# Reshaping a minibinder for an Asgard MIP18-like protein

The starting design was a helical minibinder of 66 residues, set against a MIP18 family-like domain-containing protein from the Asgard group.

Target sequence: MTPEISLSKENVEKAIKEVMHPEITMSLVDLGIATVKEVNNNKVLFEIAIPFPQVPELIINIFKRDLTAAVKKDFPVATIDFTLRIMTEEEQQRFLKSEQENWKGL

Starting binder: SDEVAELVIRIIWALAKLAYYKDPETRRNLRRRAYALLGKLREVSEGSPEGERIAETLSAIAAALS

Predicted starting complex, target first:
């Protein structure tokens, strides 16, 4: 018998590891956009760090949708919540280098 | 469709960056990419009034950010 996998920070991080940015061939986690902040009982709290304030709400909602779907695939009863912040300057510099190196083709 | 939706998201991303960056060469490259993606969007949206309306709106935003 395989033991049931419980909702934990580690298991949530594994579930979202392959959630990709729509324009960059890297995951939201590797880009520093998505971080698992807290997992308690059936509740998951993500932090979304956007690289600049001009990122439209539509794009942010797509990140939320894709993260939620990835978690609910493995943990369908999970409640998902988000906080939002703007990347620090150091995070932004790292993000911009990653983007420049990994842009999706036309 | 999924392809149309992804192209729209990629164009919106390029335009958000265009609204942020001030460097003329970076802005030129972002405009070039946005218009290339808009060309692809128009191609896959041929015969779709909704797709054409979206492409027209995004083109207007790109021009306004020039």
């Amino acid at each position: 018998m395989t033991p049931e996998i419980s909702l934990s920070k580690e298991n949530v991080e594994k579930a979202i590891k392959e959630v990709m940015h729509p324009e960059i061939t890297m995951s939201l986690v590797d880009l520093g956009i998505a971080t698992v902040k807290e997992v308690n009982n059936n509740k998951v709290l993500f932090e979304i760090a956007i690289p600049f304030p001009q990122v439209p709400e539509l794009i942010i909602n797509i990140f939320k949708r894709d993260l939620t779907a990835a978690v609910k695939k493995d943990f369908p009863v999970a409640t998902i919540d988000f906080t939002l912040r703007i990347m620090t300057e150091e995070e932004q510099q790292r993000f911009l280098k990653s983007e420049q190196e990994n842009w999706k083709g036309l | 469709s999924d392809e149309v939706a992804e192209l729209v998201i990629r164009i919106i991303w390029a335009l958000a960056k265009l609204a942020y960056y001030k460097d003329p060469e970076t802005r030129r490259n972002l405009r070039r990419r946005a218009y290339a993606l808009l060309g692809k969007l128009r191609e896959v949206s041929e015969g779709s009034p909704e797709g054409e309306r979206i492409a027209e709106t995004l083109s207007a935003i790109a021009a306004a950010l020039s």

Every structure and change in binding described here came from computation, not measurement.

The binder's first helix supplied most of the interface. Its W13 nestled among target residues including H21, V55, I59 and F95 and hydrogen-bonded to target E99. Binder E6, R10 and K17 formed salt bridges with target K104, E23 and E99, respectively, while the second helix lay against target W103 and L106.

Each mutant was built on the best design so far, the incumbent. Residues below belong to the binder unless identified as the target's.

## 1. I9M and R10W

Relative to the incumbent, I9M with R10W made the predicted interaction weaker. In the first helix, I9 had touched target P22 and I62, while R10 had paired with target E23 and hydrogen-bonded to the target's G105 backbone. The mutant could not be placed reliably. Losing arginine's charge may have hurt, but neither replacement was tested alone.

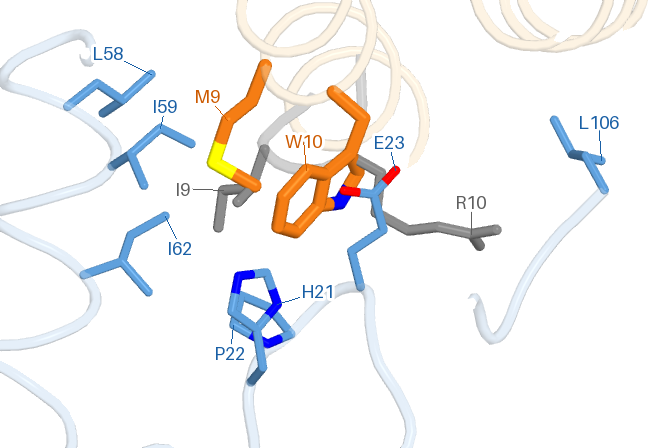
R10W and I9M near target P22, E23 and I62, with old side chains in gray, new ones in orange and target residues in blue. Only one of the repeated predictions is pictured each time, with dashes for its possible hydrogen bonds; some don't hold up in repeat predictions, and the text doesn't count them.

## 2. I9V, W13R and A16L

When I9V, W13R and A16L were applied, binding was predicted to weaken sharply, and no dependable arrangement emerged. Arginine plausibly suited the largely hydrophobic surroundings of W13 poorly, and leucine may have crowded target P56, where the small A16 had rested.

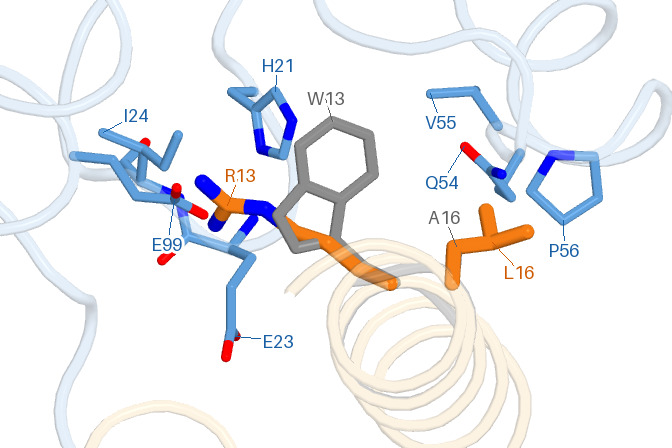
W13R and A16L, overlaid on the earlier design's pose, near target H21, V55, P56 and E99.

## 3. E6R, I9L and R33K

As for E6R, I9L and R33K, the binder was modelled as binding about as well as before, so the incumbent stayed. L9 and the second helix's K33 preserved their predecessors' contacts. R6 turned the salt bridge with target K104 into a meeting of positive charges, suggesting that this bridge was dispensable.

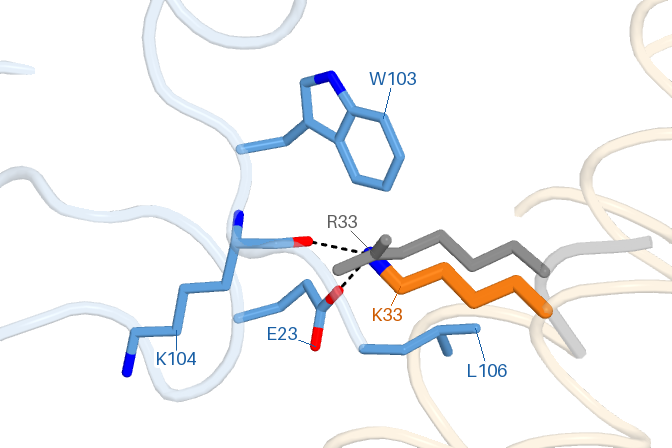
R33K beside target E23, W103 and K104.

## 4. K17L

With K17L built into the first helix, the target gained a much tighter predicted partner, which became the incumbent. Leucine still lay against target F52 and E99 but gave up the salt bridge to the latter.

R33 took over that pairing, T26 hydrogen-bonded to target Q100, and L37 reached target W103. Meanwhile W13 lost target F52, and Y20 lost target Q54 and Q92. Perhaps lysine's positive charge had cost more to bury beside the aromatic ring than its salt bridge repaid.

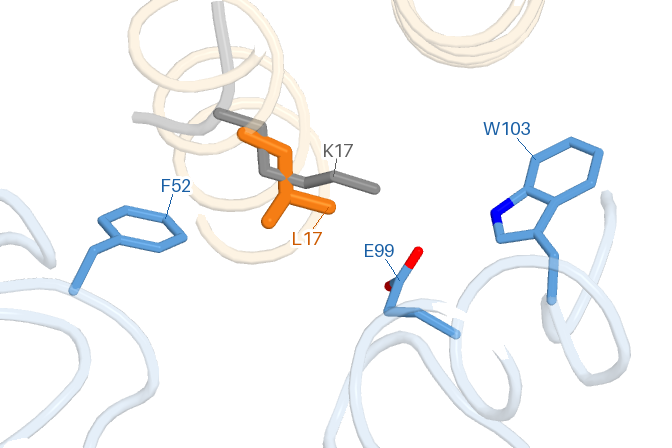
K17L beside target F52, E99 and W103.

## 5. I9A and A16K

With I9A and A16K, the computed association deteriorated severely, leaving the binder's position uncertain. Alanine would have less reach toward target P22 and I62, while lysine would bring length and charge against target P56. Either could have been responsible.

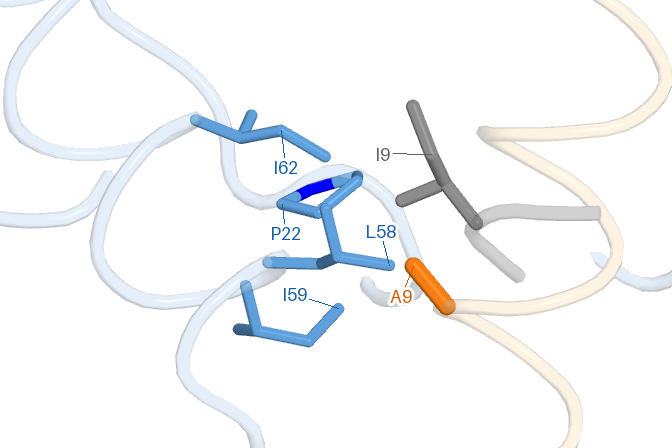
I9A near target P22, I59 and I62.

## 6. W13A and R33Y

Set against the incumbent, the W13A and R33Y mutant was predicted to bind far more weakly. There was no trustworthy complex to inspect, but alanine removed the broad ring at the center of the interface, and tyrosine could not reproduce R33's salt bridge with target E99.

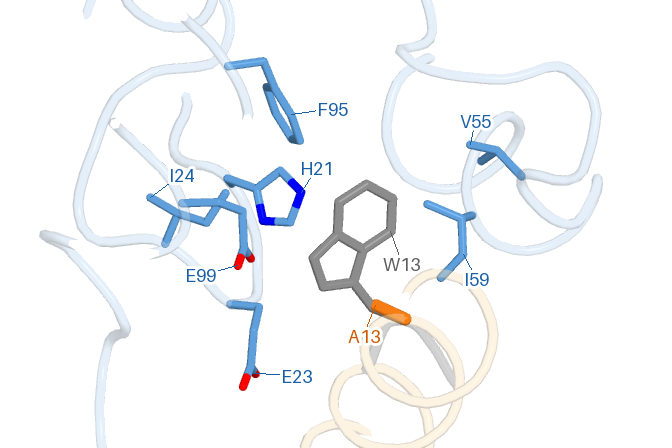
W13A, overlaid on the earlier design's pose, among target H21, V55, I59 and F95.

## 7. R10K and L17R

Compared with the incumbent, R10K plus L17R made the modelled interaction much weaker, with no reliable placement. Lysine kept the charge at position 10 but lacked arginine's forked hydrogen-bonding group. R17 returned a positive charge to the neighborhood of target F52, possibly undoing the benefit of K17L.

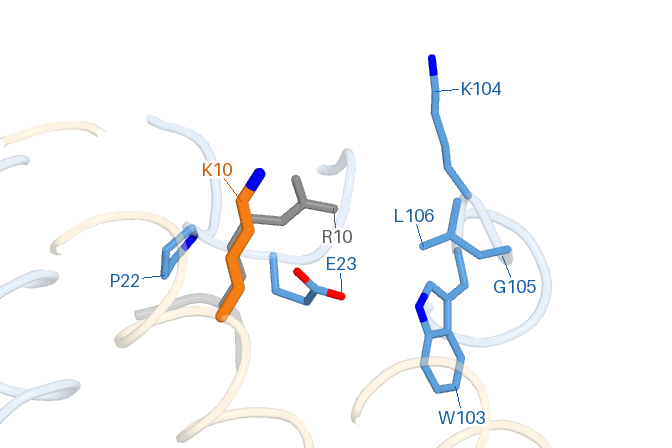
R10K near target E23, K104 and G105.

## 8. R10H and A16V

Once R10H and A16V were introduced, the hold on the target was expected to weaken greatly. The new contacts could not be determined. Histidine, shorter and mostly neutral, was probably a poor partner for target E23, and branched valine may have fitted badly against target P56.

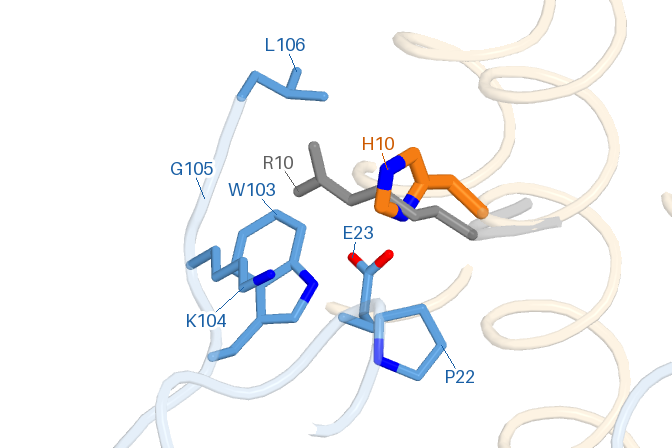
R10H near target P22, E23 and G105.

## 9. W13L, Y20F and R33Y

Given W13L, Y20F and R33Y, the binder ended up with far worse predicted binding and no convincing fit. Leucine offered neither tryptophan's breadth nor its hydrogen bond, and position 33 again lost its charge. Y20F kept the ring that had met target F52, making it chemically the mildest change, though its own effect was unknown.

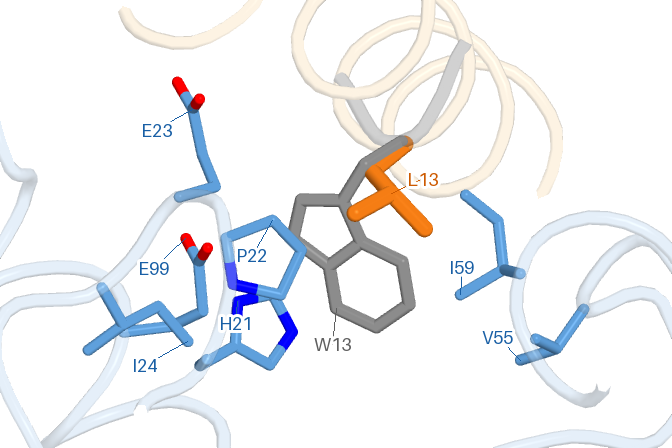
W13L, overlaid on the earlier design's pose, near target H21, V55, I59 and E99.

## 10. E6D and W13V

Engineering in E6D and W13V gave the target a much looser predicted partner, whose position was unresolved. Since position 6 had tolerated a charge reversal in mutant 3, the loss of tryptophan seemed a likelier cause than shortening the acid facing target K104.

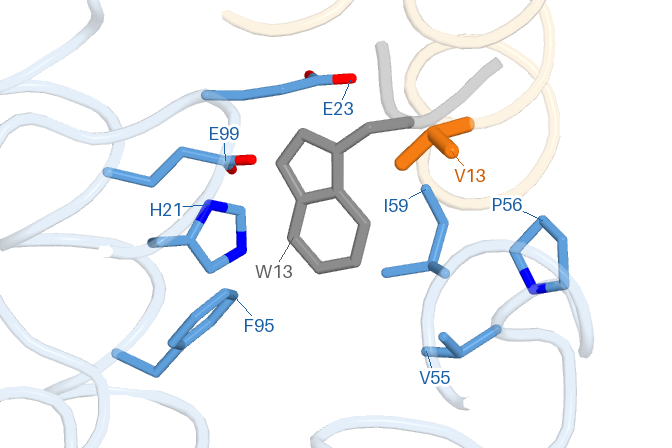
W13V among target H21, V55, I59 and F95.

## 11. L37A

With L37A alone, the modelled association deteriorated. Leucine had rested on target W103, whereas alanine only grazed target L106, and neighboring A36 lost its contact there. The second helix apparently needed some bulk to engage this target loop.

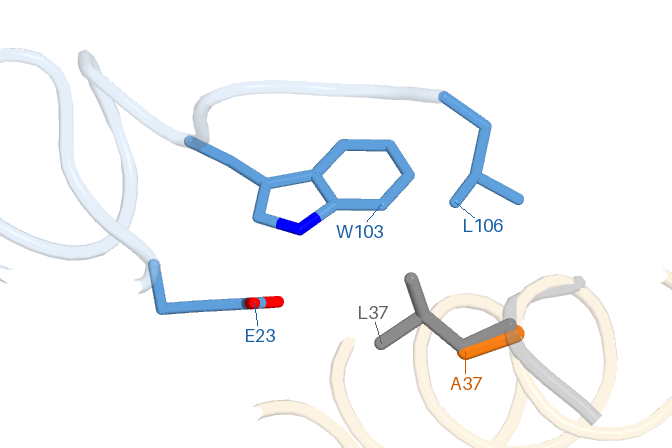
L37A near target W103 and L106.

## 12. L17E and L37R

The L17E and L37R mutant bound more weakly than the incumbent in the prediction. E17 still touched target F52 but sat near the like charge of target E99. R37 exchanged contact with target W103 for a salt bridge to target E23, a backbone hydrogen bond to target K104 and contact with target L106. Elsewhere, T26 and R33 lost their links to target Q100 and E99. New polar contacts did not guarantee a net gain.

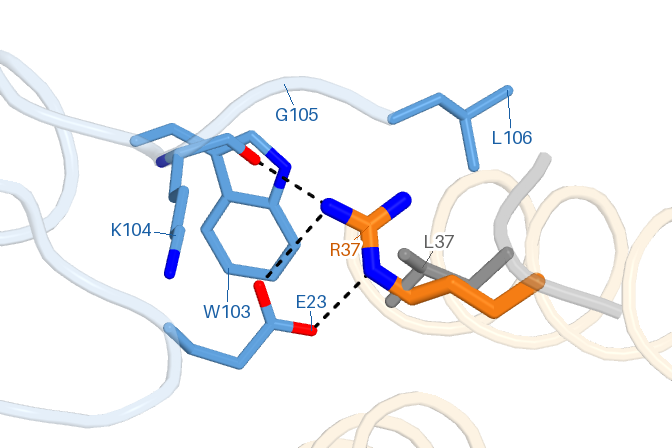
L37R beside target E23, W103, K104 and L106.

## 13. A14L and L17E

Relative to the incumbent, A14L with L17E made the predicted interaction stronger, and both were carried forward. A14, in the first helix, had lacked a lasting contact, but leucine reached target E23. E17 again touched target F52 near the negative target E99. Y21 gained target F52, L37 shifted from target W103 to L106, and R33 traded its bridge with target E99 for a hydrogen bond to the target's K104 backbone.

L17E had now appeared in both a loss and a gain, so its companion evidently mattered. A14L was a plausible contributor, though never tested alone.

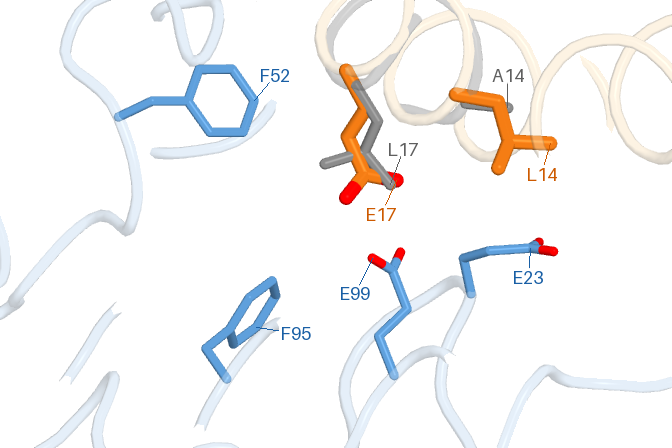
L17E and A14L near target E23, F52 and E99.

## 14. A16S, E17Q and S59G

When A16S, E17Q and S59G were applied, computed binding weakened. Q17 replaced the charge repulsion with a hydrogen bond to target E99, while S16 kept target P56 but lost target F52. Position 59, in the third helix, made no consistent target contact either way. The contacts did not settle the cause, though serine's polarity or glycine's tendency to loosen helices may have contributed.

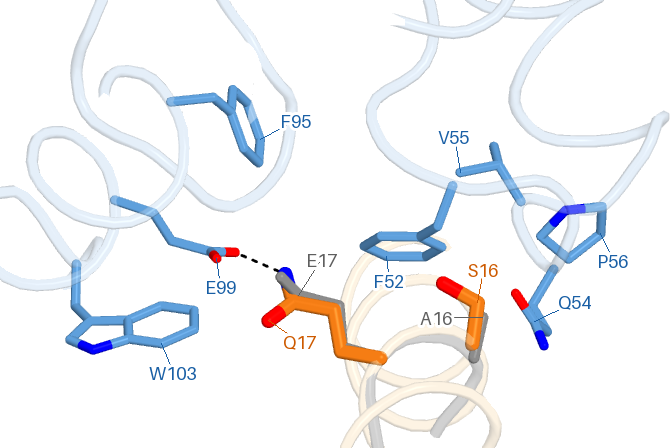
E17Q and A16S near target F52, P56 and E99.

## 15. Y21F, L30R and A36I

As for Y21F, L30R and A36I, the binder ended up with better predicted binding and became the incumbent. F21, in a loop, kept target F52 and L96 and added target Q92. On the second helix, R30 left target W103 to form a salt bridge with target E99, while the larger I36 touched target W103 as well as L106.

R10, W13 and Y20 also gained contacts, while R33 and L37 lost some. Positions 30 and 36 may have complemented each other, but no single replacement could be credited.

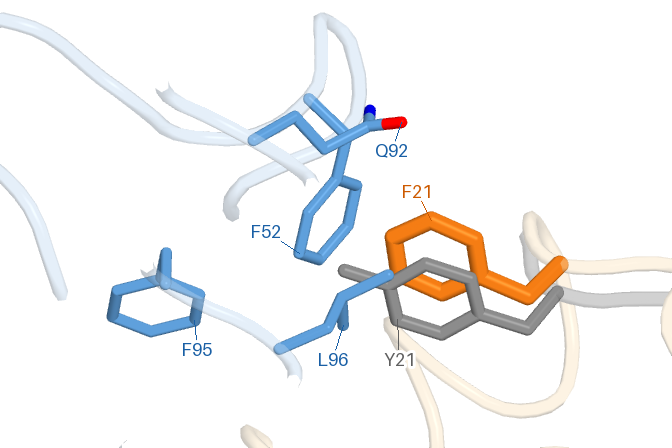
Y21F among target F52, Q92, F95 and L96.

## 16. I9V

With I9V engineered in, the target had an essentially unchanged partner in predicted affinity, and the incumbent stayed. Valine still touched target P22 and I62, suggesting that isoleucine's extra carbon added little.

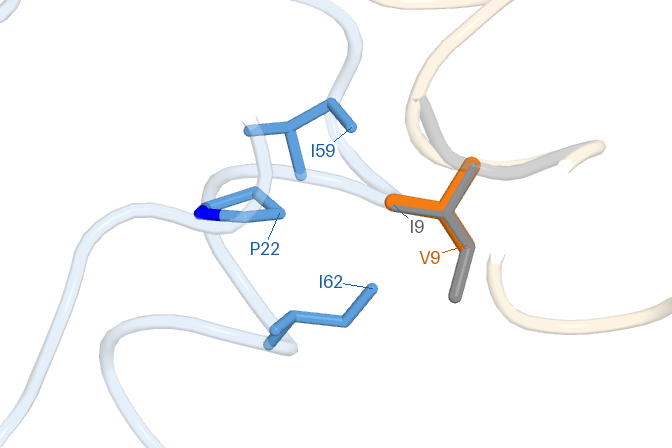
I9V beside target P22, I59 and I62.

## The resulting design

The best design was mutant 15, predicted to bind far better than the start. It carried A14L, K17E (by way of leucine), Y21F, L30R and A36I.

Final binder: SDEVAELVIRIIWLLAELAYFKDPETRRNRRRRAYILLGKLREVSEGSPEGERIAETLSAIAAALS

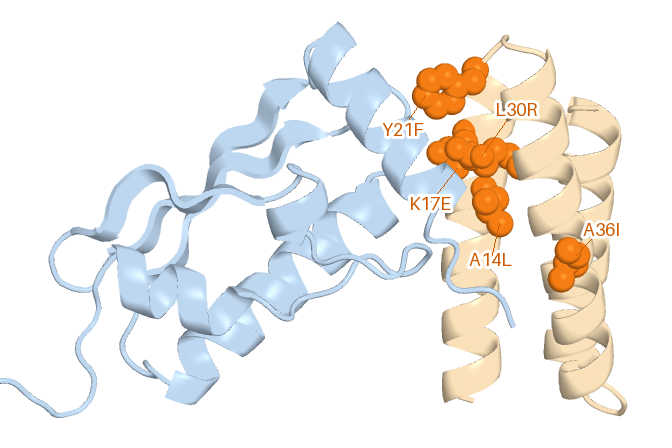
The final complex, with the target in pale blue, the binder in pale orange and side chains that differ from the start as orange spheres.

## What this target wants

The predictions favored a first helix with tryptophan at 13, spanning target H21, V55, I59 and F95, arginine at 10, pairing with target E23, and a small alanine at 16 against target P56. Every mutant altering these fared worse, although each also carried other replacements. Position 9 accepted isoleucine, valine or leucine, and leucine at 14 accompanied a gain.

Around target F52, the favored design had aromatic rings at 20 and 21. Leucine at 17 clearly outdid lysine, while glutamate there succeeded in some company. On the second helix, the predictions favored sizeable hydrophobic side chains at 36 and 37 for target W103 and L106, together with arginine at 30 for target E99.

They argued against positive charge at 17, bulk at 16 and smaller side chains at 13 or 37, and against keeping a salt bridge merely because it was there.